Engineer: The target is RNA 2',3'-cyclic phosphodiesterase from Stutzerimonas nosocomialis: MSDPTLRLFFALPCPDPLRSVLSAWRDGLGLDGRPVAPANLHLTLAFLGSLPSTRLPQLRRIGAALQCHHRFELHLQRLEQWKHGLTVLMPDAPPQALLELQRDLGQRLVAQGLAQDNPDFRPHVTLFRQAAPIARHPQVSLRWPAERVVLCLSENLPGGVRYREMDSWPLPPETR

The starting design is an 80-residue minibinder: MKKKLYIFEKILSNGDKVRAELTENGKKFKIPLEYEDKNGNRFSITFTFDASDGDDDDIKEFLKYFERLAKKFLAVVLSD

Predicted starting complex, target first:
Amino acid sequence: MSDPTLRLFFALPCPDPLRSVLSAWRDGLGLDGRPVAPANLHLTLAFLGSLPSTRLPQLRRIGAALQCHHRFELHLQRLEQWKHGLTVLMPDAPPQALLELQRDLGQRLVAQGLAQDNPDFRPHVTLFRQAAPIARHPQVSLRWPAERVVLCLSENLPGGVRYREMDSWPLPPETR
Amino acid sequence: MKKKLYIFEKILSNGDKVRAELTENGKKFKIPLEYEDKNGNRFSITFTFDASDGDDDDIKEFLKYFERLAKKFLAVVLSD
């Protein structure tokens, strides 16, 4: 008898009002490729891969522990294409609060055997997969409030992959 | 010479504030789209396009693209 496995990751979700606007901007680029559904727009903090559901209590304790980190603003302004046409929006300089949050999360996950160390964290929002090369495009500067961390389940559905928030932990405002 | 071609500002029924603007300076275009919730949390997207190297078809394509973005922003705002 085996426990069901879940494909899980920790993320910063795209704020709801931004989902439609960001996806419309991305769609206007006119790239051949696989656009990320607006509901799936996010910035991944840590991939967990497939884990038994019996690990959920540990993951929830880790998520709650992250609430010692204050909220921050992301400034995403660099569009890049990586291998296999992965097309991403990135910050020029990630905020220190993001780097501290991600480092703390990674250390907690490694300590529990739930993830491997990721020293090459490159914060980004994926817009397309398998996209053709980008031609000329309008410049973009996105300011995105990161107000909560989520634990997401990746589900394969007939209409494509859907990310579902299993849990959410608000981040407190910066004091002083 | 900078021109503001379009300005939209609204306070929504829930107290959130929205603003959209299109400015033109020669062949350079800027569209800030701004949202502030009633708690003061802000997000924004600013689009810029420099059409100095482009031909008339590039500018037409860009303006259609901006029109589409503005309509999407308004649809998000007005669906509240």

Analyst: All structures and binding effects here are computational predictions, with no experimental measurements behind them.

Engineer: The first candidate changes the binder's Arg42→Ile, on strand 4. The starting template has no reliable placement on the target, so the arginine's contacts are unknown. What happens to binding?

Analyst: Predicted binding stays about level. The placement remains uncertain, and the template stands.

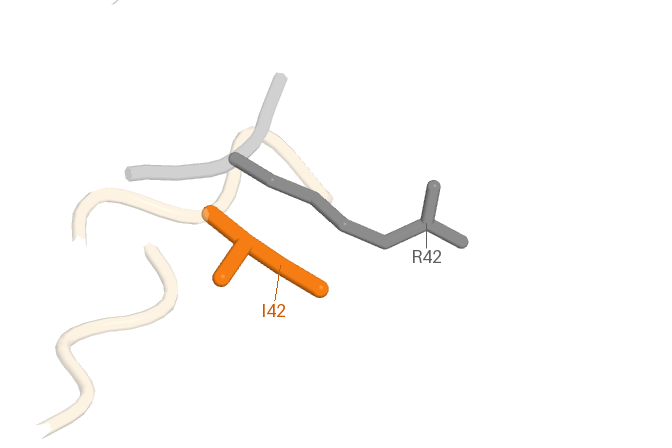
Arg42→Ile, with no target residue near enough to draw; close-ups show old side chains gray, new ones orange and target residues blue. The close-ups each come from a single predicted structure, whose polar contacts are dashed; the text follows the consensus of the predictions, so the two can differ.

Engineer: How does Phe43→Arg, another position with unknown contacts, affect the favourability of binding?

Analyst: It goes down in the prediction. There is still no dependable pose to explain why.

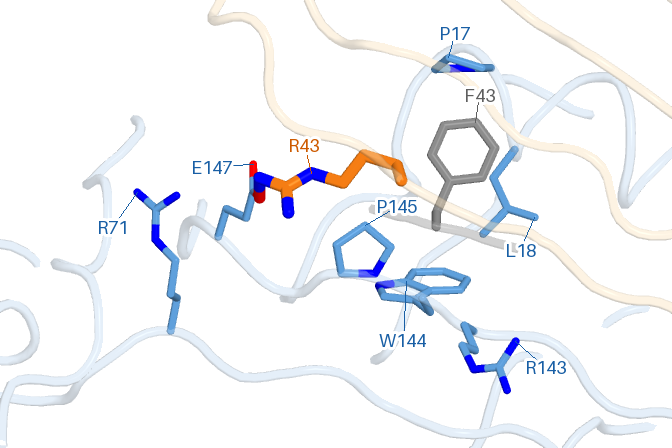
Phe43→Arg, with target residues including Pro17, Leu18 and Pro145.

Engineer: How is binding affected by Phe43→Tyr instead?

Analyst: Positively, as modelled, and this becomes the template. A definite pose emerges, with Tyr43 against the target's Pro15, Leu18 and Pro145. Aromatic rings sit well against prolines, but phenylalanine has a ring too, so the hydroxyl presumably matters.

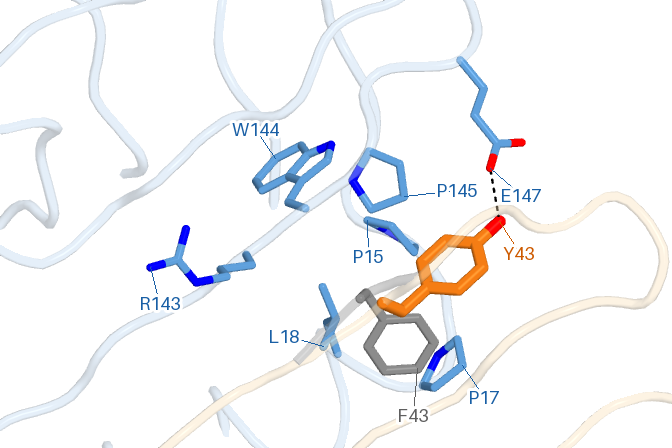
Phe43→Tyr, with the target's Pro15, Leu18 and Pro145.

Engineer: In the binder's helix, Lys72 touches the target's Ser20. Does binding rise after Lys72→Glu?

Analyst: No, it is predicted to stay about flat, so the template stands. Glu72 only grazes the target's Ser20, Val21 and Ala24, and the binder's Phe49 loses the target's Arg136. Charge here seems to matter little.

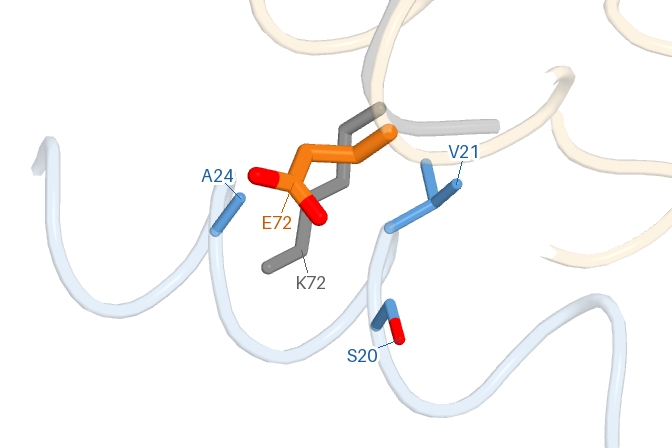
Lys72→Glu, with the target's Ser20, Val21 and Ala24.

Engineer: Does Tyr43→Ile, replacing the ring against the target's Pro15, Leu18 and Pro145, leave binding intact?

Analyst: No, it impairs predicted binding, and the pose becomes uncertain. Tyr43 stays. Hydrophobicity alone apparently falls short of what a flat, polar-tipped ring offers.

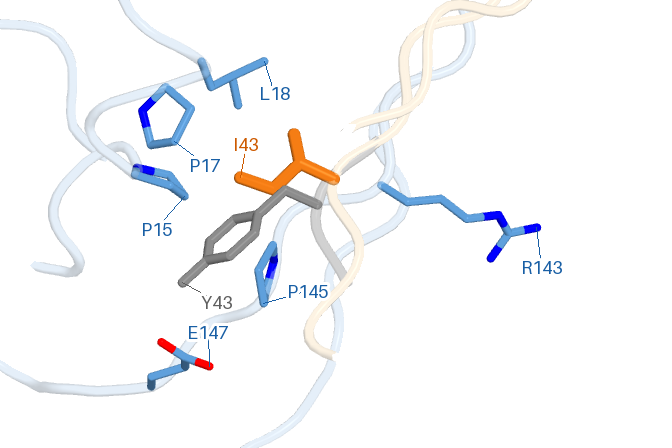
Tyr43→Ile, with the target's Pro15, Leu18 and Pro145.

Engineer: Arg42 now brushes the target's Arg143 and Pro145. Is Arg42→Ile beneficial on this template?

Analyst: Yes, in the prediction, and it is carried forward. Ile42 rests against Arg143, and the binder's Tyr43 also reaches the target's Pro17. Removing a positive charge beside an arginine plausibly helps, though apparently only once the binder has a settled pose.

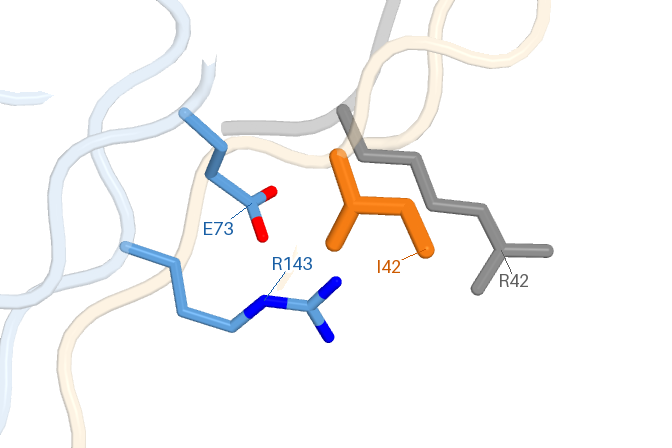
Arg42→Ile, with the target's Glu73 and Arg143.

Engineer: Take Thr46→Asn with Val76→Ile. Thr46 hydrogen-bonds to the target's Ser141, backbone to backbone, and Val76 skims the target's Asp16 and Ser20. What happens?

Analyst: Predicted binding drops sharply, so neither is kept. Asn46 retains the backbone bond, Ile76 meets Ser20, and the binder's Tyr65 gains a hydrogen bond to the target's Trp25. However, the binder's Asn41, Ile42 and Phe47 lose the target's Pro145, Arg143 and Val21, respectively. Asparagine suits strands less well than threonine, but either change could be responsible.

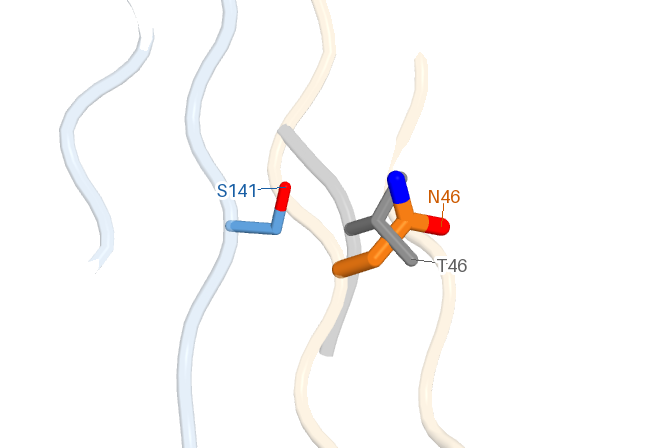
Thr46→Asn, with the target's Ser141.

Engineer: The binder's Phe73 lies against the target's Val21. How does Phe73→Leu affect the favourability of binding?

Analyst: It goes down in the model, and Phe73 stays. Leucine hardly reaches Val21. The binder's Arg68 gains a hydrogen bond to the target's Gly28 backbone, but the binder's Asn41 loses the target's Pro145 and Glu147. The smaller side chain may let the binder shift.

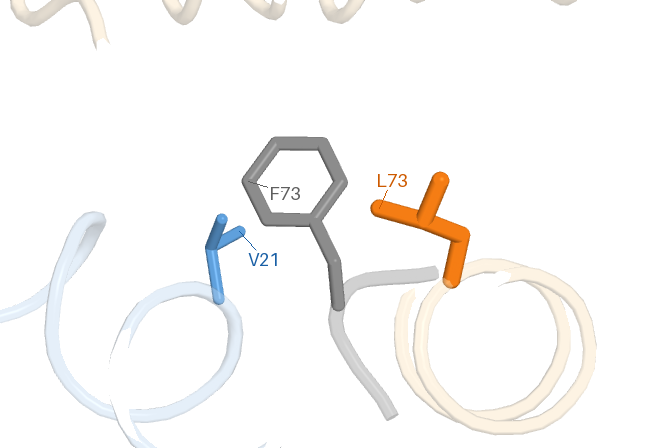
Phe73→Leu beside the target's Val21, with the old binder laid onto the new pose.

Engineer: Thr48 pairs its backbone with the target's Gln139. How is binding affected by Thr48→Gln?

Analyst: It isn't, really, as predicted, so the template stands. Gln48 keeps the same hydrogen bond, which needs no particular side chain.

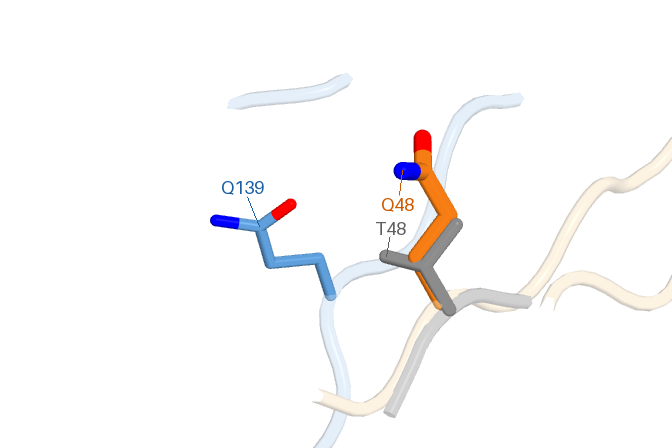
Thr48→Gln, with the target's Gln139.

Engineer: Phe47 contacts the target's Val21, Trp25 and Val140, while Val76 skims its Asp16 and Ser20. Does binding rise after Phe47→Val with Val76→Tyr?

Analyst: Yes, predicted binding rises, and both enter the template. Val47 touches the target's Trp25 and Pro138, and the binder's Ile45 now reaches Trp25 too. Tyr76 lies along the target's Asp16 and Pro17, hydrogen-bonding to the Asp16 backbone. Valine suits a strand and tyrosine adds reach, but their contributions cannot be separated.

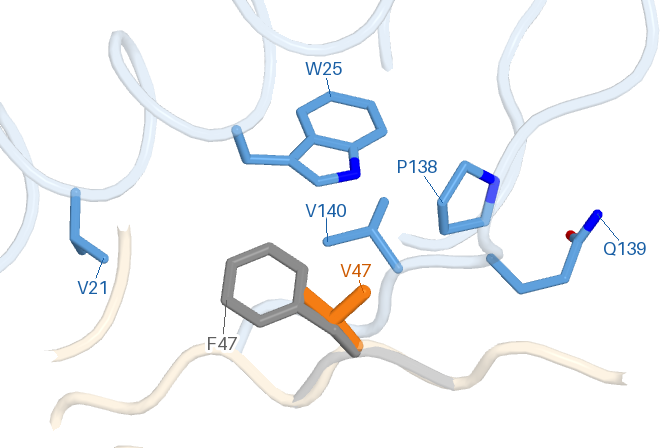
Phe47→Val, with the target's Val21, Trp25, Pro138 and Val140.

Engineer: Tyr35, on strand 3, touches the target's Pro17, and Leu69 covers its Val21, Ala24 and Trp25. Do Tyr35→Lys and Leu69→Lys together leave binding intact?

Analyst: No, predicted binding suffers badly and no trustworthy pose remains. Both are dropped. Putting charges against nonpolar surface is probably costly, though neither change is isolated.

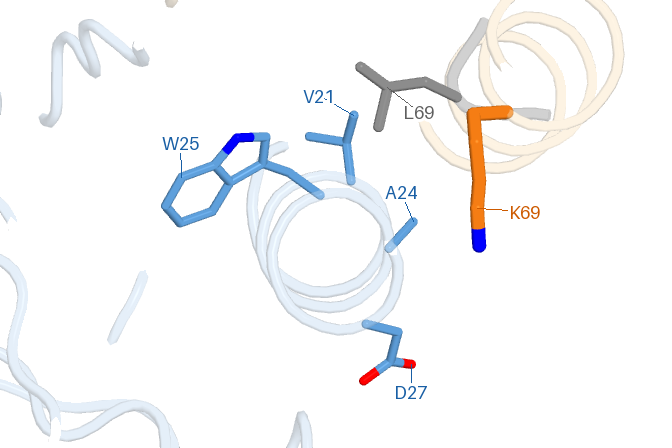
Leu69→Lys laid onto the earlier pose, with the target's Val21, Ala24 and Trp25.

Engineer: Ile45 nestles among the target's Val21, Trp25, Val140 and Leu142. Is Ile45→Glu beneficial?

Analyst: No, it is strongly detrimental in the prediction, and the binder's placement becomes uncertain. Ile45 stays. A carboxylate here would likely shed water without finding a compensating partner.

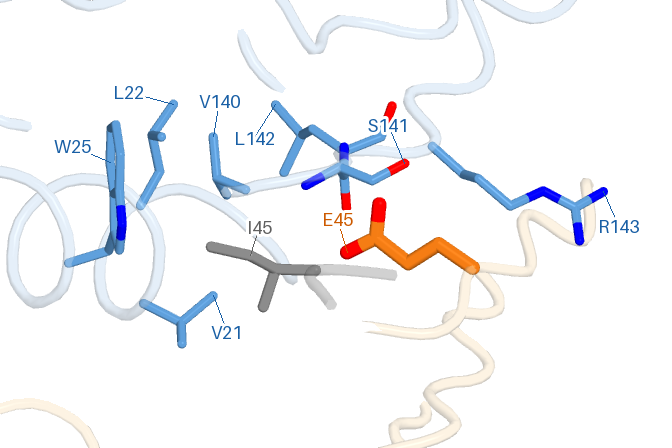
Ile45→Glu laid onto the earlier pose, with the target's Val21, Trp25, Val140 and Leu142.

Engineer: Tyr43 now contacts the target's Pro15, Pro17, Leu18 and Pro145 and hydrogen-bonds to its Glu147. Leu69 still covers the target's Val21, Ala24 and Trp25. What happens with Tyr43→His and Leu69→Val?

Analyst: Predicted binding decreases greatly, and the template stands. His43 keeps only Pro17 and Leu18, Val69 keeps only Ala24, and the binder's Asn41 loses Pro145 and Glu147. New contacts elsewhere do not compensate. Both replacements may be too short, and the blame cannot be divided.

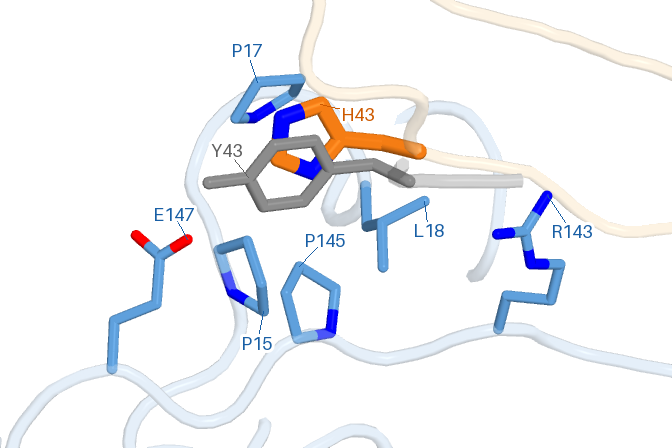
Tyr43→His, with the target's Pro15, Pro17, Leu18, Pro145 and Glu147.

Engineer: Val47 touches the target's Trp25 and Pro138, and Phe73 its Val21. How do Val47→Trp and Phe73→Ala together affect the favourability of binding?

Analyst: It falls steeply in the model, with no reliable pose, so neither is kept. Tryptophan may crowd the interface, alanine may leave a gap, or both.

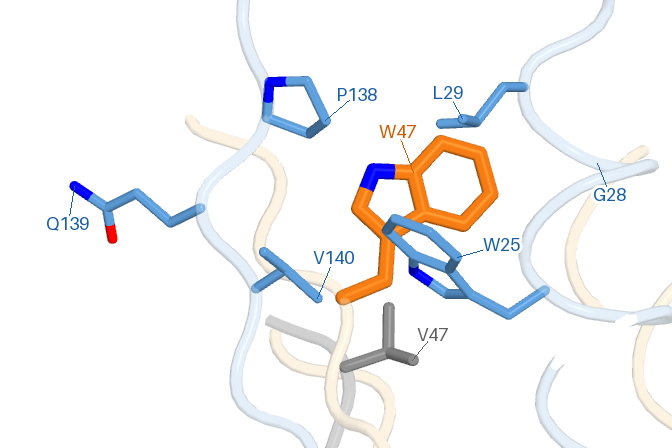
Val47→Trp, with the target's Trp25, Pro138 and Val140.

Engineer: Tyr65 lies against the target's Trp25 and Gly28, and Lys72 now against its Ala24. How is binding affected by Tyr65→Leu with Lys72→Glu?

Analyst: Positively, in the prediction, and both join the template. Leu65 meets the target's Pro138 and Glu72 keeps Ala24, while the binder's Ile45 loses Trp25. Lys72→Glu alone made little difference, which hints at the leucine, but that was on an earlier template. The contacts do not clearly explain the gain.

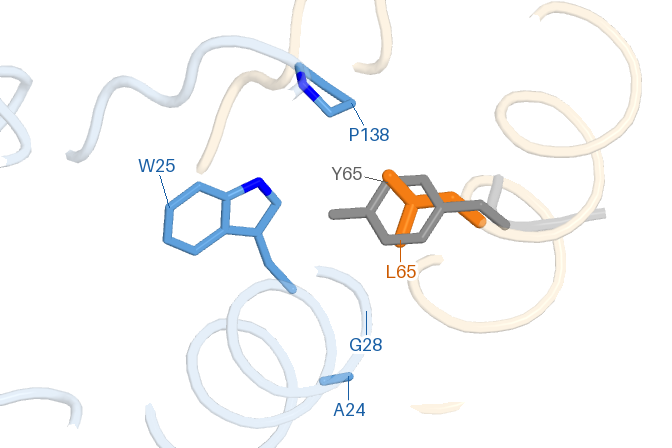
Tyr65→Leu, with the target's Trp25, Gly28 and Pro138.

Engineer: The binder's Phe73 still rests against the target's Val21. Does binding rise after Phe73→Glu?

Analyst: No, predicted binding falls heavily and the pose is no longer dependable. Phe73 stays. Together with the leucine result, this suggests that Val21 needs a large nonpolar partner.

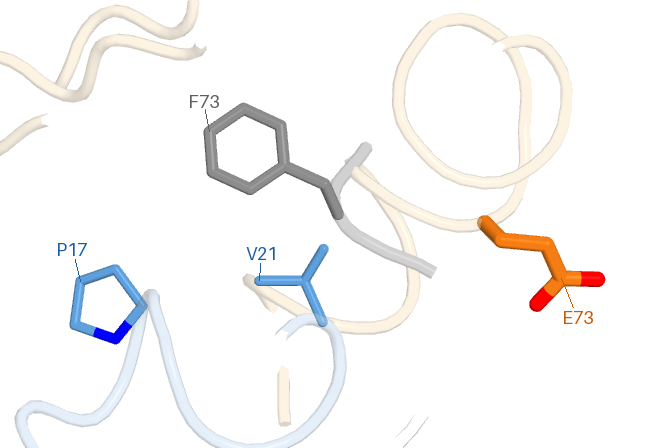
Phe73→Glu laid onto the earlier pose, with the target's Pro17 and Val21.

Engineer: Which design comes out best?

Analyst: The template carrying Arg42→Ile, Phe43→Tyr, Phe47→Val, Tyr65→Leu, Lys72→Glu and Val76→Tyr. It has a confidently modelled interface and far better predicted binding than the start: MKKKLYIFEKILSNGDKVRAELTENGKKFKIPLEYEDKNGNIYSITVTFDASDGDDDDIKEFLKLFERLAKEFLAYVLSD

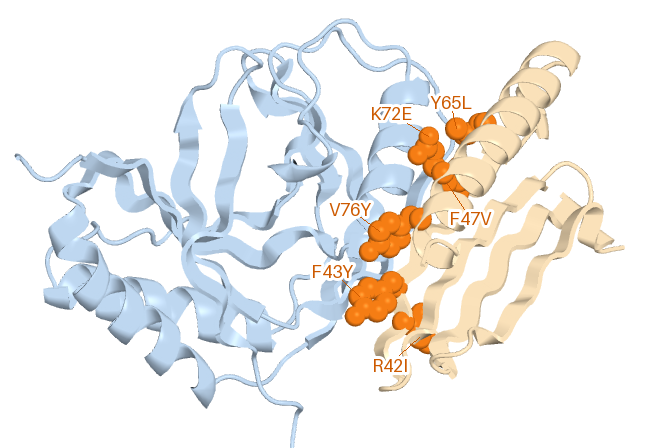
The final complex, with the target pale blue, the binder pale orange and side chains that differ from the start as orange spheres.

Engineer: What does this target want from a binder?

Analyst: The predictions favor a strand paired along the target's edge, with the backbones of binder Ser44, Thr46 and Thr48 bonding to target Arg143, Ser141 and Gln139. On that strand, they favor tyrosine at 43 for the proline-rich patch and Glu147, a hydrophobic residue at 45 against Val21, Val140 and Leu142, and isoleucine over arginine at 42, beside Arg143.

On the binder's helix, they favor phenylalanine at 73 over the target's Val21. Binder Leu69, Leu65, Tyr76 and the strand's Val47 extend the packing, though each is tested only in paired changes. Binder Asp58 forms a modelled salt bridge with target Arg136, but is never varied.

Binder positions 48 and 72 appear tolerant. The predictions argue against charge at 43, 45 or 73, against shrinking 73, and against giving up the tyrosine at 43.